# Minibinder substitutions against a DUF3231 family protein

A proline, set in a loop between helices rich in aromatic side chains, is the most distinctive residue of this site on a DUF3231 family protein from Bacillaceae. All structures and binding outcomes here are computed, and none is measured.

Target sequence: MGTIKPIKIGLKKSNPDRKLTAPEMGKLWATYIGNSMCNCILNYFLQHVEDQGIKKLVEHAKRLTEEFQSSVKEIFIKENIPIPHGFTEEDVNLGAPRLFADEFYVYYLKYAAKAGLSIYSIAIPLMYREDVRNFLTYCM

Starting minibinder, 63 residues: DRFFHVSHRLIAVVLFHRDEKALEEVFERFRSLYRRYMNGSEEEREKIIEEMEELIEEFDRNN

Predicted structure:
């Protein structure tokens, strides 16, 4: 039986009646917090980026952080779990002067993505619920 | 890796800390270290990363 099992093929898409396990909740919270912080940092980069190609990369990454936060928020709402506060614009000094050349933003995005890949790949086998595993796989 | 982590920590210091007086010196020192890193050899970069780590420790002790 290769990579496909009868249970995974449409017989069980979501299991909203099951409670999140502690590892699942912890990983989802860490994902939300980390993406909210990254979103604030990317907003700072957007205040200063001049290269239009690099600006588009930063904007794309920003949209991904917002999408990931929304996905976690949706799960927590369905599970009747309080949404973490996270990092917001009130937490960041967007007026800080330019610190980096635009090339740093590409470097930052590259290494942030590598860090995320490593973290998600370790977590996925530990998750019980299929919807949580699918979300973490999508974040990779 | 090490440069990414120290850079990430210094970004967090300068963007998320609210004490403007403490931050002016940290910001200018970080900016100077970053410029030297980008222009430096691999040997110079290792020393500069150590200086960046010391800057973080100094800030943590004073705040």
């Amino acid at each position: 039986m290769g990579t496909i099992k009868p249970i995974k093929i449409g017989l069980k898409k979501s299991n909203p009646d099951r409670k999140l396990t502690a590892p699942e909740m912890g990983k989802l919270w860490a994902t939300y917090i980390g993406n909210s912080m990254c979103n604030c940092i990317l907003n700072y980069f957007l205040q200063h980026v001049e290269d239009q190609g690099i600006k588009k990369l930063v904007e794309h990454a920003k949209r991904l952080t917002e999408e990931f936060q929304s996905s976690v928020k949706e799960i927590f709402i369905k599970e009747n779990i309080p949404i973490p506060h996270g990092f917001t614009e009130e937490d960041v000094n967007l007026g800080a002067p330019r610190l980096f050349a635009d090339e740093f933003y590409v470097y930052y995005l590259k290494y942030a993505a590598k860090a995320g890949l490593s973290i998600y790949s370790i977590a996925i086998p530990l998750m019980y619920r299929e919807d949580v595993r699918n979300f973490l796989t999508y974040c990779m | 890796d090490r440069f990414f982590h120290v850079s990430h920590r210094l970004i967090a210091v300068v963007l998320f800390h609210r004490d403007e007086k403490a931050l002016e010196e940290v910001f200018e020192r970080f900016r100077s270290l970053y410029r030297r890193y980008m222009n430096g050899s691999e040997e110079e970069r290792e020393k500069i990363i150590e200086e960046m780590e010391e800057l973080i420790e100094e800030f943590d002790r004073n705040n």

Each design is made from the best design so far, which changes only when a variant outranks it.

## I11F

Set against the starting design, the I11F variant is predicted to bind less well. The substitution puts an aromatic ring in place of a branched aliphatic side chain in binder helix 1. Neither design can be placed reliably on the target, so no contacts explain the result.

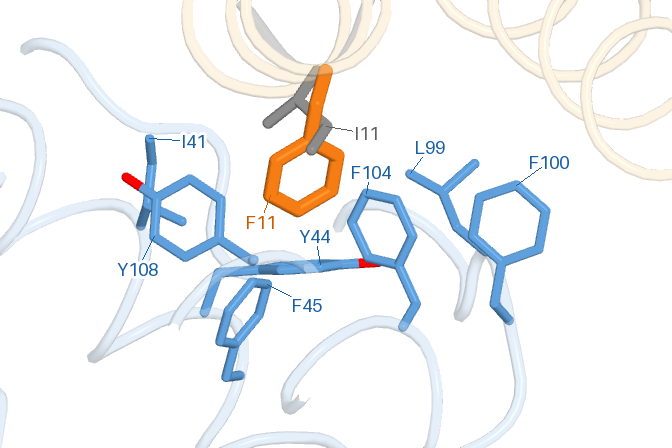
I11F, with the old side chain gray, the new one orange and target residues blue, including Ile41, Tyr44, Phe45 and Phe100. Only one of the repeated predictions is pictured each time, with dashes for its possible hydrogen bonds; the text goes by what most predictions agree on, which may be fewer bonds.

## F16E

For F16E, the model expects binding to fall. Binder helix 1 trades a hydrophobic ring for a carboxylate, which is generally costly to bury. With the binding mode uncertain before and after, the cause remains open, and the starting design stays.

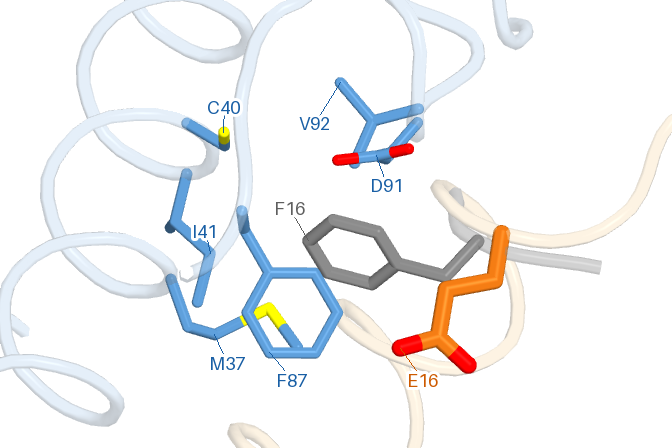
F16E with target residues Met37, Phe87, Asp91 and Val92.

## L10A/A12L

Predicted binding places L10A/A12L far above the starting design. The binder now takes a well-defined position, with Leu12 of helix 1 resting against target Met37 and Ala10 just grazing target Leu99.

Leucine may supply useful hydrophobic surface, or alanine may relieve crowding near the target loop, but neither is tested alone. Both are carried forward.

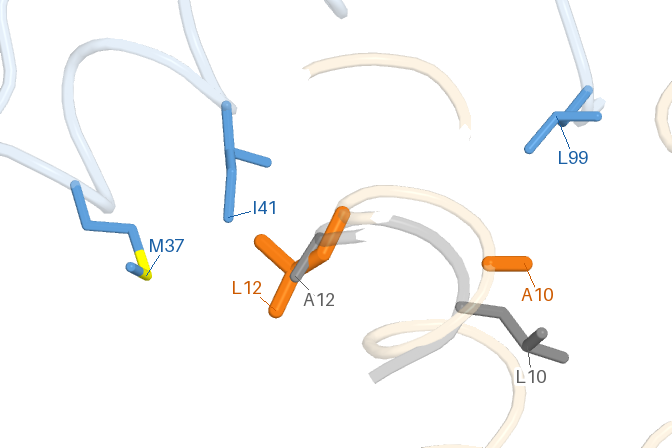
L10A/A12L with target residues Met37, Ile41 and Leu99.

## H8S/I11V

Modelled binding deteriorates sharply after H8S/I11V. In binder helix 1, Ile11 nestles among target Ile41, Tyr44, Phe45, Phe100 and Phe104, and the shorter valine no longer reaches Phe45 or Phe104. Binder His8 brushes target Ile41 and Tyr108, while serine brushes only Tyr108. A backbone hydrogen bond from binder Asp1 to target Tyr111 also disappears.

An underfilled hydrophobic pocket is a plausible cause, although Ser8 may contribute.

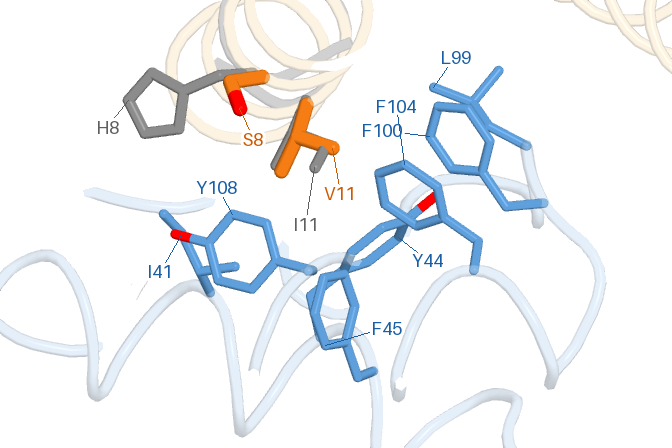
H8S/I11V with target residues Ile41, Phe45, Phe104 and Tyr108.

## I11W

With I11W in place, the binder is predicted to hold the target far more loosely. Isoleucine fits the target's largely aromatic pocket, whereas the tryptophan variant has no dependable placement. The rigid indole is probably too large for the space, despite its hydrophobic character.

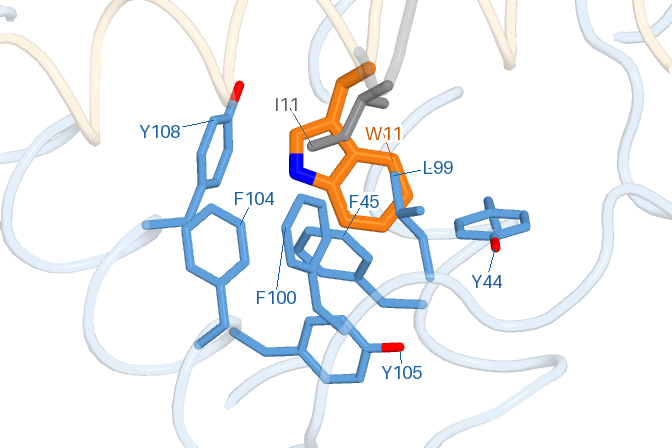
I11W with target residues Tyr44, Phe45, Phe100 and Phe104.

## L15H/F16Y

Compared with the best design so far, L15H/F16Y has far inferior computed binding. At the end of binder helix 1, Leu15 lies against target Ile41, Tyr44 and Val92 and shares a backbone-to-backbone hydrogen bond with Asn93. Binder Phe16 meets target Phe87, Asp91 and Val92.

The variant has no clear binding mode. Both substitutions bring polar groups to a mostly nonpolar surface, and either could be responsible.

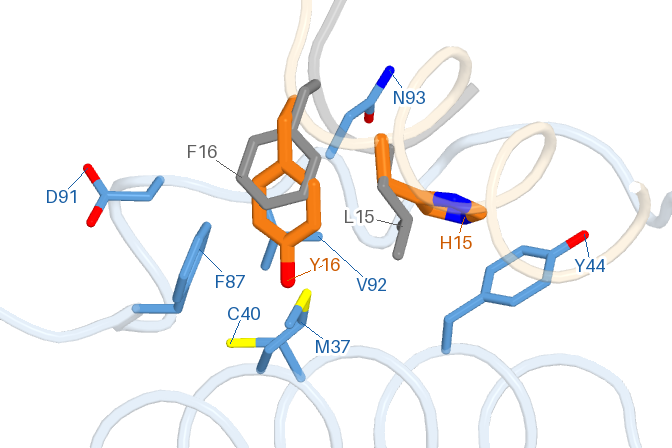
L15H/F16Y with target residues Tyr44, Phe87, Val92 and Asn93.

## F27A

For F27A, the model expects binding to rise substantially. Phe27, in binder helix 2, lies across target Pro97, Arg98 and Leu99, while alanine touches only Pro97. In the binder's loop, His17 gains a backbone hydrogen bond to target Asn93, and Arg18 settles against the same residue. Binder Phe16 exchanges target Asp91 for Met37, and binder Asp1 loses its backbone hydrogen bond to target Tyr111.

The smaller side chain seems to let the binder sit better along the target loop. Ala27 is carried forward with Ala10 and Leu12.

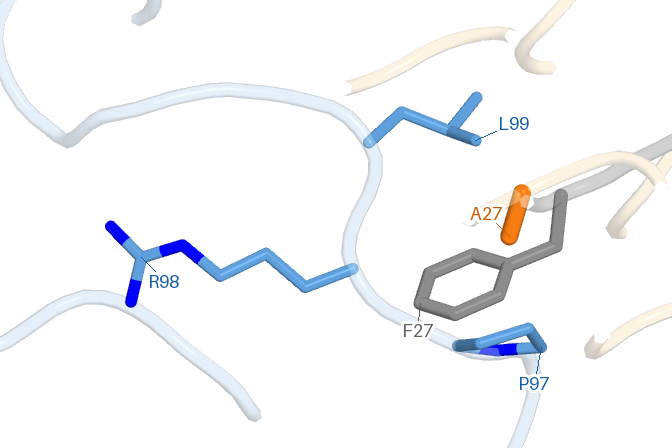
F27A with target residues Pro97, Arg98 and Leu99.

## D1W/S7I

The prediction puts D1W/S7I far below the best design so far. At the binder's N terminus, tryptophan keeps the contact of Asp1 with target Tyr111 and adds Lys114. In helix 1, isoleucine keeps the contacts of Ser7 with target Phe100 and Phe104 and adds Tyr107.

However, binder Phe3 leaves target Phe104, and binder Phe4 loses both its packing and its backbone hydrogen bond with target Tyr107. Added bulk at either position may displace the start of the helix.

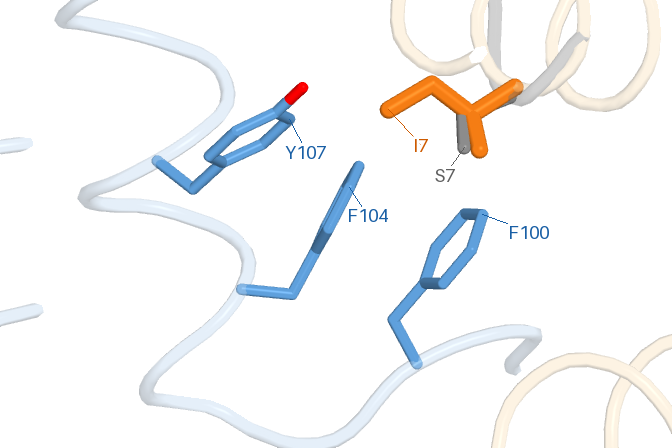
S7I with target residues Phe100, Phe104 and Tyr107.

## F4Q/D60L

Predicted binding remains comparable after F4Q/D60L. Phe4, in binder helix 1, contacts target Tyr107, Tyr108, Tyr111 and Ala112. Glutamine retains only Tyr107 and Tyr111, and still makes a hydrogen bond to Tyr107. Position 60, in helix 3, has no lasting target contact in either form.

A new hydrogen bond between binder Tyr34 and target Glu103 may offset the lost packing. Neither substitution is kept.

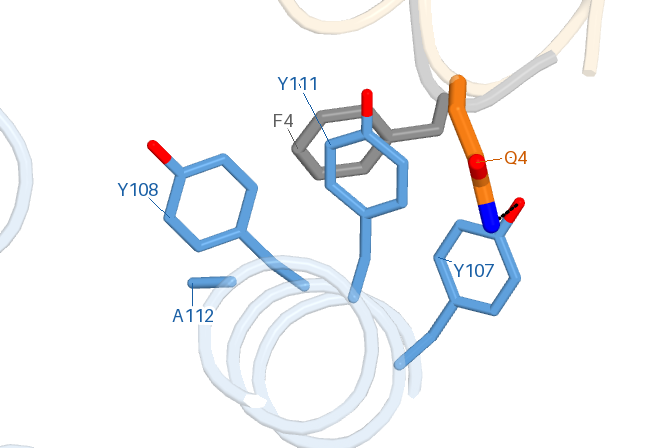
F4Q with target residues Tyr107, Tyr108, Tyr111 and Ala112.

## I11S/R18M

Carrying I11S/R18M, the binder is expected to bind much more loosely. Beforehand, binder Ile11 fills the hydrophobic pocket, now also touching target Tyr108, and binder Arg18 leans on target Asn93. Afterwards, the model cannot settle on a complex. A small, polar serine would probably leave the pocket unfilled, though the methionine's share is unknown.

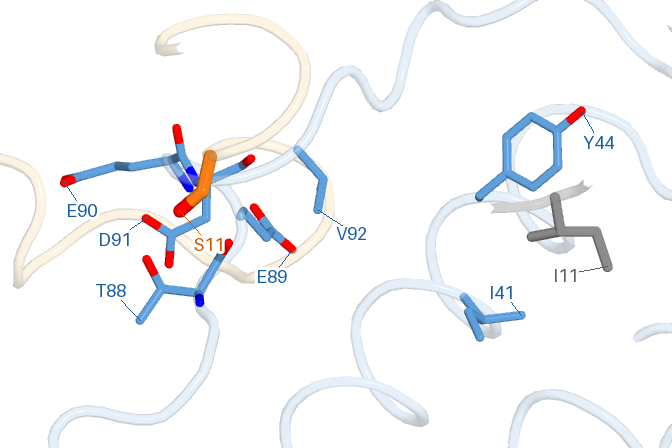
I11S laid onto the earlier design's pose, with target residues Ile41, Tyr44, Asp91 and Val92.

## A27L

Set against the best design so far, A27L is far inferior in predicted binding. Leucine adds target Leu99 to the Pro97 contact that alanine makes, and binder Val14 reaches target Tyr44. Yet binder Leu23 and Glu24 come away from Pro97, and binder His17 loses its hydrogen bond to target Asn93.

Together with the phenylalanine result, this suggests that bulk at position 27 props the binder away from the target loop.

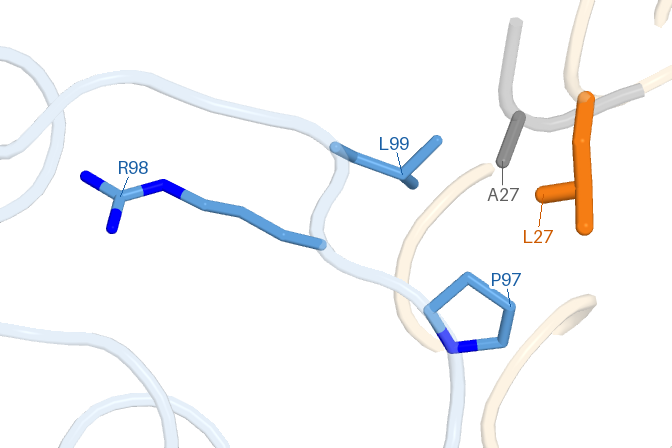
A27L with target residues Pro97, Arg98 and Leu99.

## L15M/L23G

For L15M/L23G, the model expects binding to fall. Methionine preserves the contacts of binder Leu15 and adds target Cys40. In helix 2, glycine only skims target Pro97, where Leu23 packs. Binder His17 and Arg18 lose their interactions with target Asn93 and binder Tyr34 leaves target Phe104, although binder Phe16 regains target Asp91.

Glycine removes a side chain and tends to destabilize helices, which could explain the decline, but its effect is not isolated.

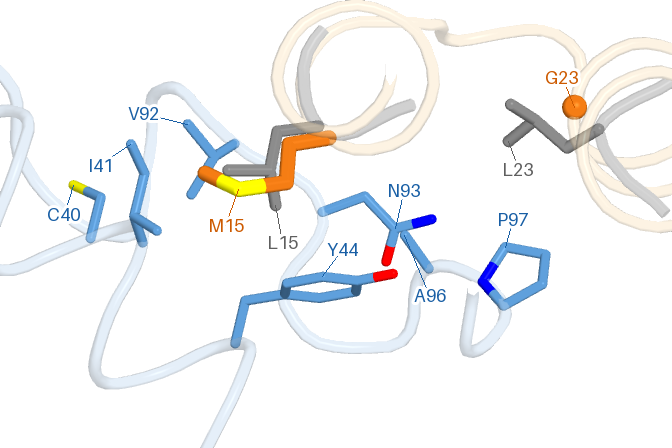
L15M/L23G with target residues Cys40, Tyr44, Asn93 and Pro97.

## S7F

Computed binding places S7F far below the best design so far. The ring touches the same target residues as serine, Phe100 and Phe104. Around it, binder Phe3, Phe30 and Arg31 lose their packing with target Phe104, Phe100 and Arg98, respectively. Although its neighbors are aromatic, position 7 appears to have room only for a small side chain.

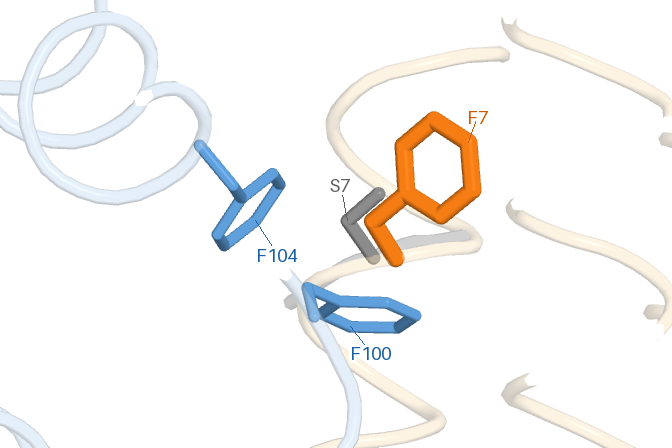
S7F with target residues Phe100 and Phe104.

## S7L/H8D

Modelled binding deteriorates greatly after S7L/H8D. Binder Leu7 still meets target Phe100 and Phe104, and Asp8 keeps the hydrogen bond that His8 makes to target Tyr108 while also packing against it. Binder Phe3 and Arg31 lose their packing with target Phe104 and Arg98, and the backbone hydrogen bond from binder Phe4 to target Tyr107 breaks.

The resemblance to S7F suggests crowding at position 7, though the new charge may also cost something.

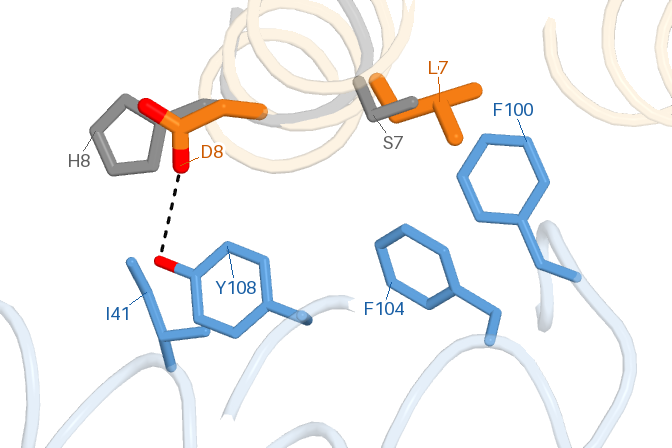
S7L/H8D with target residues Ile41, Phe100, Phe104 and Tyr108.

## F4L/H17D

With F4L/H17D, the binder is predicted to bind far more loosely. Leucine at binder position 4 keeps target Tyr107 and Tyr111 but gives up Tyr108, Ala112 and the backbone hydrogen bond to Tyr107. In the binder's loop, Asp17 merely grazes target Asn93, to which His17 is hydrogen bonded. Binder Arg18 and Glu24 also part from target Asn93 and Pro97.

Both ends of helix 1 seem to lose support, so neither substitution can be singled out.

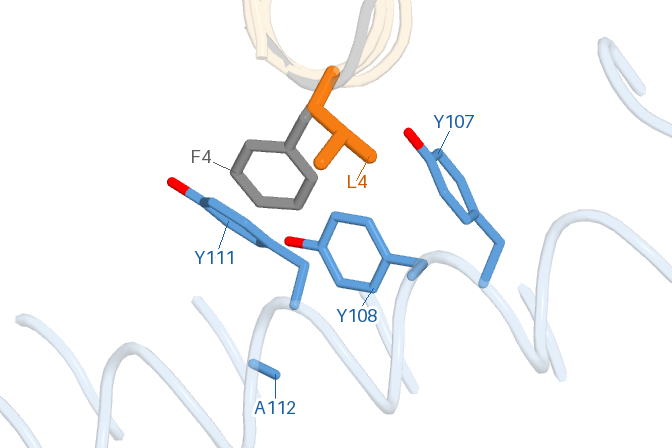
F4L with target residues Tyr107, Tyr108, Tyr111 and Ala112.

## R18L

Compared with the best design so far, R18L has inferior predicted binding. Arginine in the binder's loop rests against target Asn93, whereas leucine finds no stable partner. A long, flexible side chain with a polar tip probably suits this polar edge of the site better than a shorter, hydrophobic one.

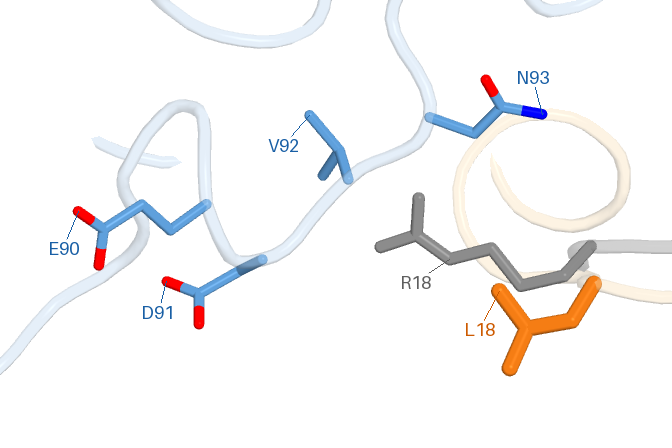
R18L with target residues Glu90, Asp91, Val92 and Asn93.

## D1N/R31Q

For D1N/R31Q, the model expects binding to hold. Binder Asn1 touches target Tyr111 as aspartate does. In helix 2, Gln31 keeps arginine's hydrogen bond to the backbone of target Arg98 and its contact with Leu99, but no longer packs against Arg98.

Binder Glu24 and Phe30 lose target Pro97 and Phe100, while binder Tyr34 gains packing and a hydrogen bond with target Glu103. These changes may cancel out, and the pair is not carried forward.

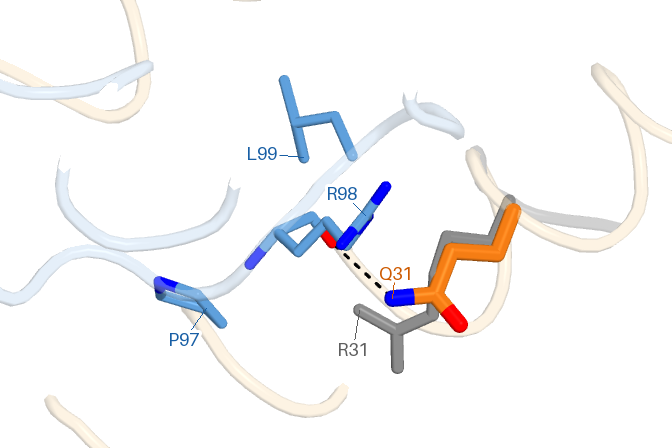
R31Q with target residues Pro97, Arg98 and Leu99.

## S7M/R31Q

The prediction ranks S7M/R31Q below the best design so far. Binder Met7 contacts target Phe100 and Phe104, like serine. Gln31 behaves as in the previous design, and the same Glu24 and Phe30 contacts go missing. This time binder Phe4 also loses its backbone hydrogen bond to target Tyr107.

Since R31Q is tolerated alongside D1N, the larger side chain at position 7 is the likelier cause.

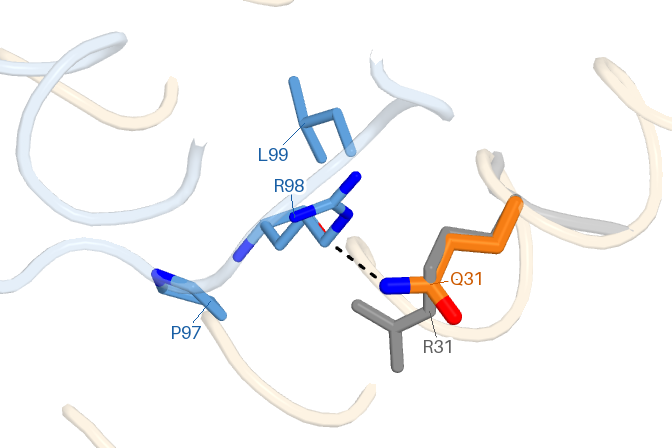
R31Q beside target residues Pro97, Arg98 and Leu99.

## L12Y

Predicted binding remains comparable after L12Y. In binder helix 1, tyrosine lies against target Met37 just as leucine does. Binder His8 and Val14 gain packing with target Tyr108 and Tyr44, without a clear benefit. Position 12 apparently accepts either an aliphatic or an aromatic side chain, and Leu12 stays.

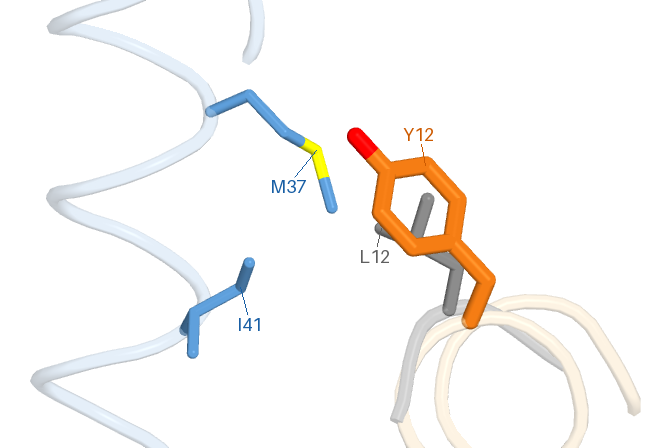
L12Y with target residues Met37 and Ile41.

## L10A/A12L/F27A

The best design overall carries L10A/A12L/F27A. It is predicted to bind far better than the start, and its interface is modelled with confidence.

Final sequence: DRFFHVSHRAILVVLFHRDEKALEEVAERFRSLYRRYMNGSEEEREKIIEEMEELIEEFDRNN

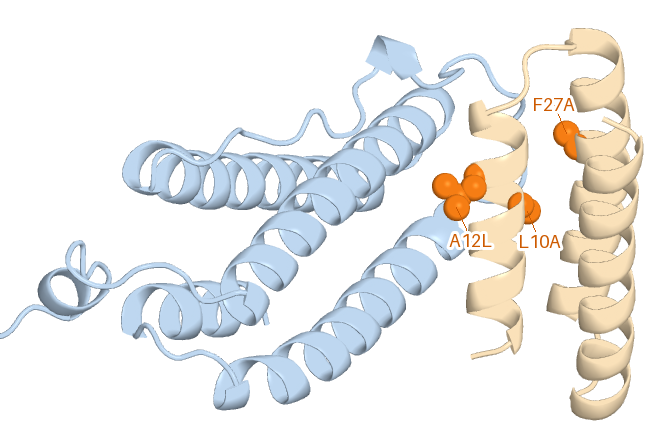
The whole final complex, with the target pale blue, the binder pale orange and the side chains that differ from the start as orange spheres.

## What this target wants from a binder

The predictions favor a closely fitted hydrophobic face on binder helix 1. At its center, Ile11 sits among target Ile41, Tyr44, Phe45, Phe100, Phe104 and Tyr108. Aromatic replacements fare worse, as do paired designs containing valine or serine there. Binder Leu15 and Phe16 extend this face toward target Val92 and Phe87 and appear best left nonpolar, while either leucine or tyrosine at position 12 covers target Met37.

Small side chains are favored where the partners seem to approach closely: binder Ser7 against target Phe100 and Phe104, and binder Ala27 against target Pro97. Every design with a larger residue at either position ranks below its counterpart, even when that residue gains contacts of its own. Binder Ala10 may follow the same pattern, but it is tested only with Leu12.

Around this core, the predictions favor keeping the hydrogen bonds from binder positions 4, 8 and 31 to target Tyr107, Tyr108 and the Arg98 backbone, along with the hold of binder Leu15, His17 and Arg18 on target Asn93. Glutamine is tolerated at positions 4 and 31 in the pairs tried. The changes to avoid are bulk at 7 or 27, a different size at 11, and substitutions that pull the binder's loop away from target Asn93.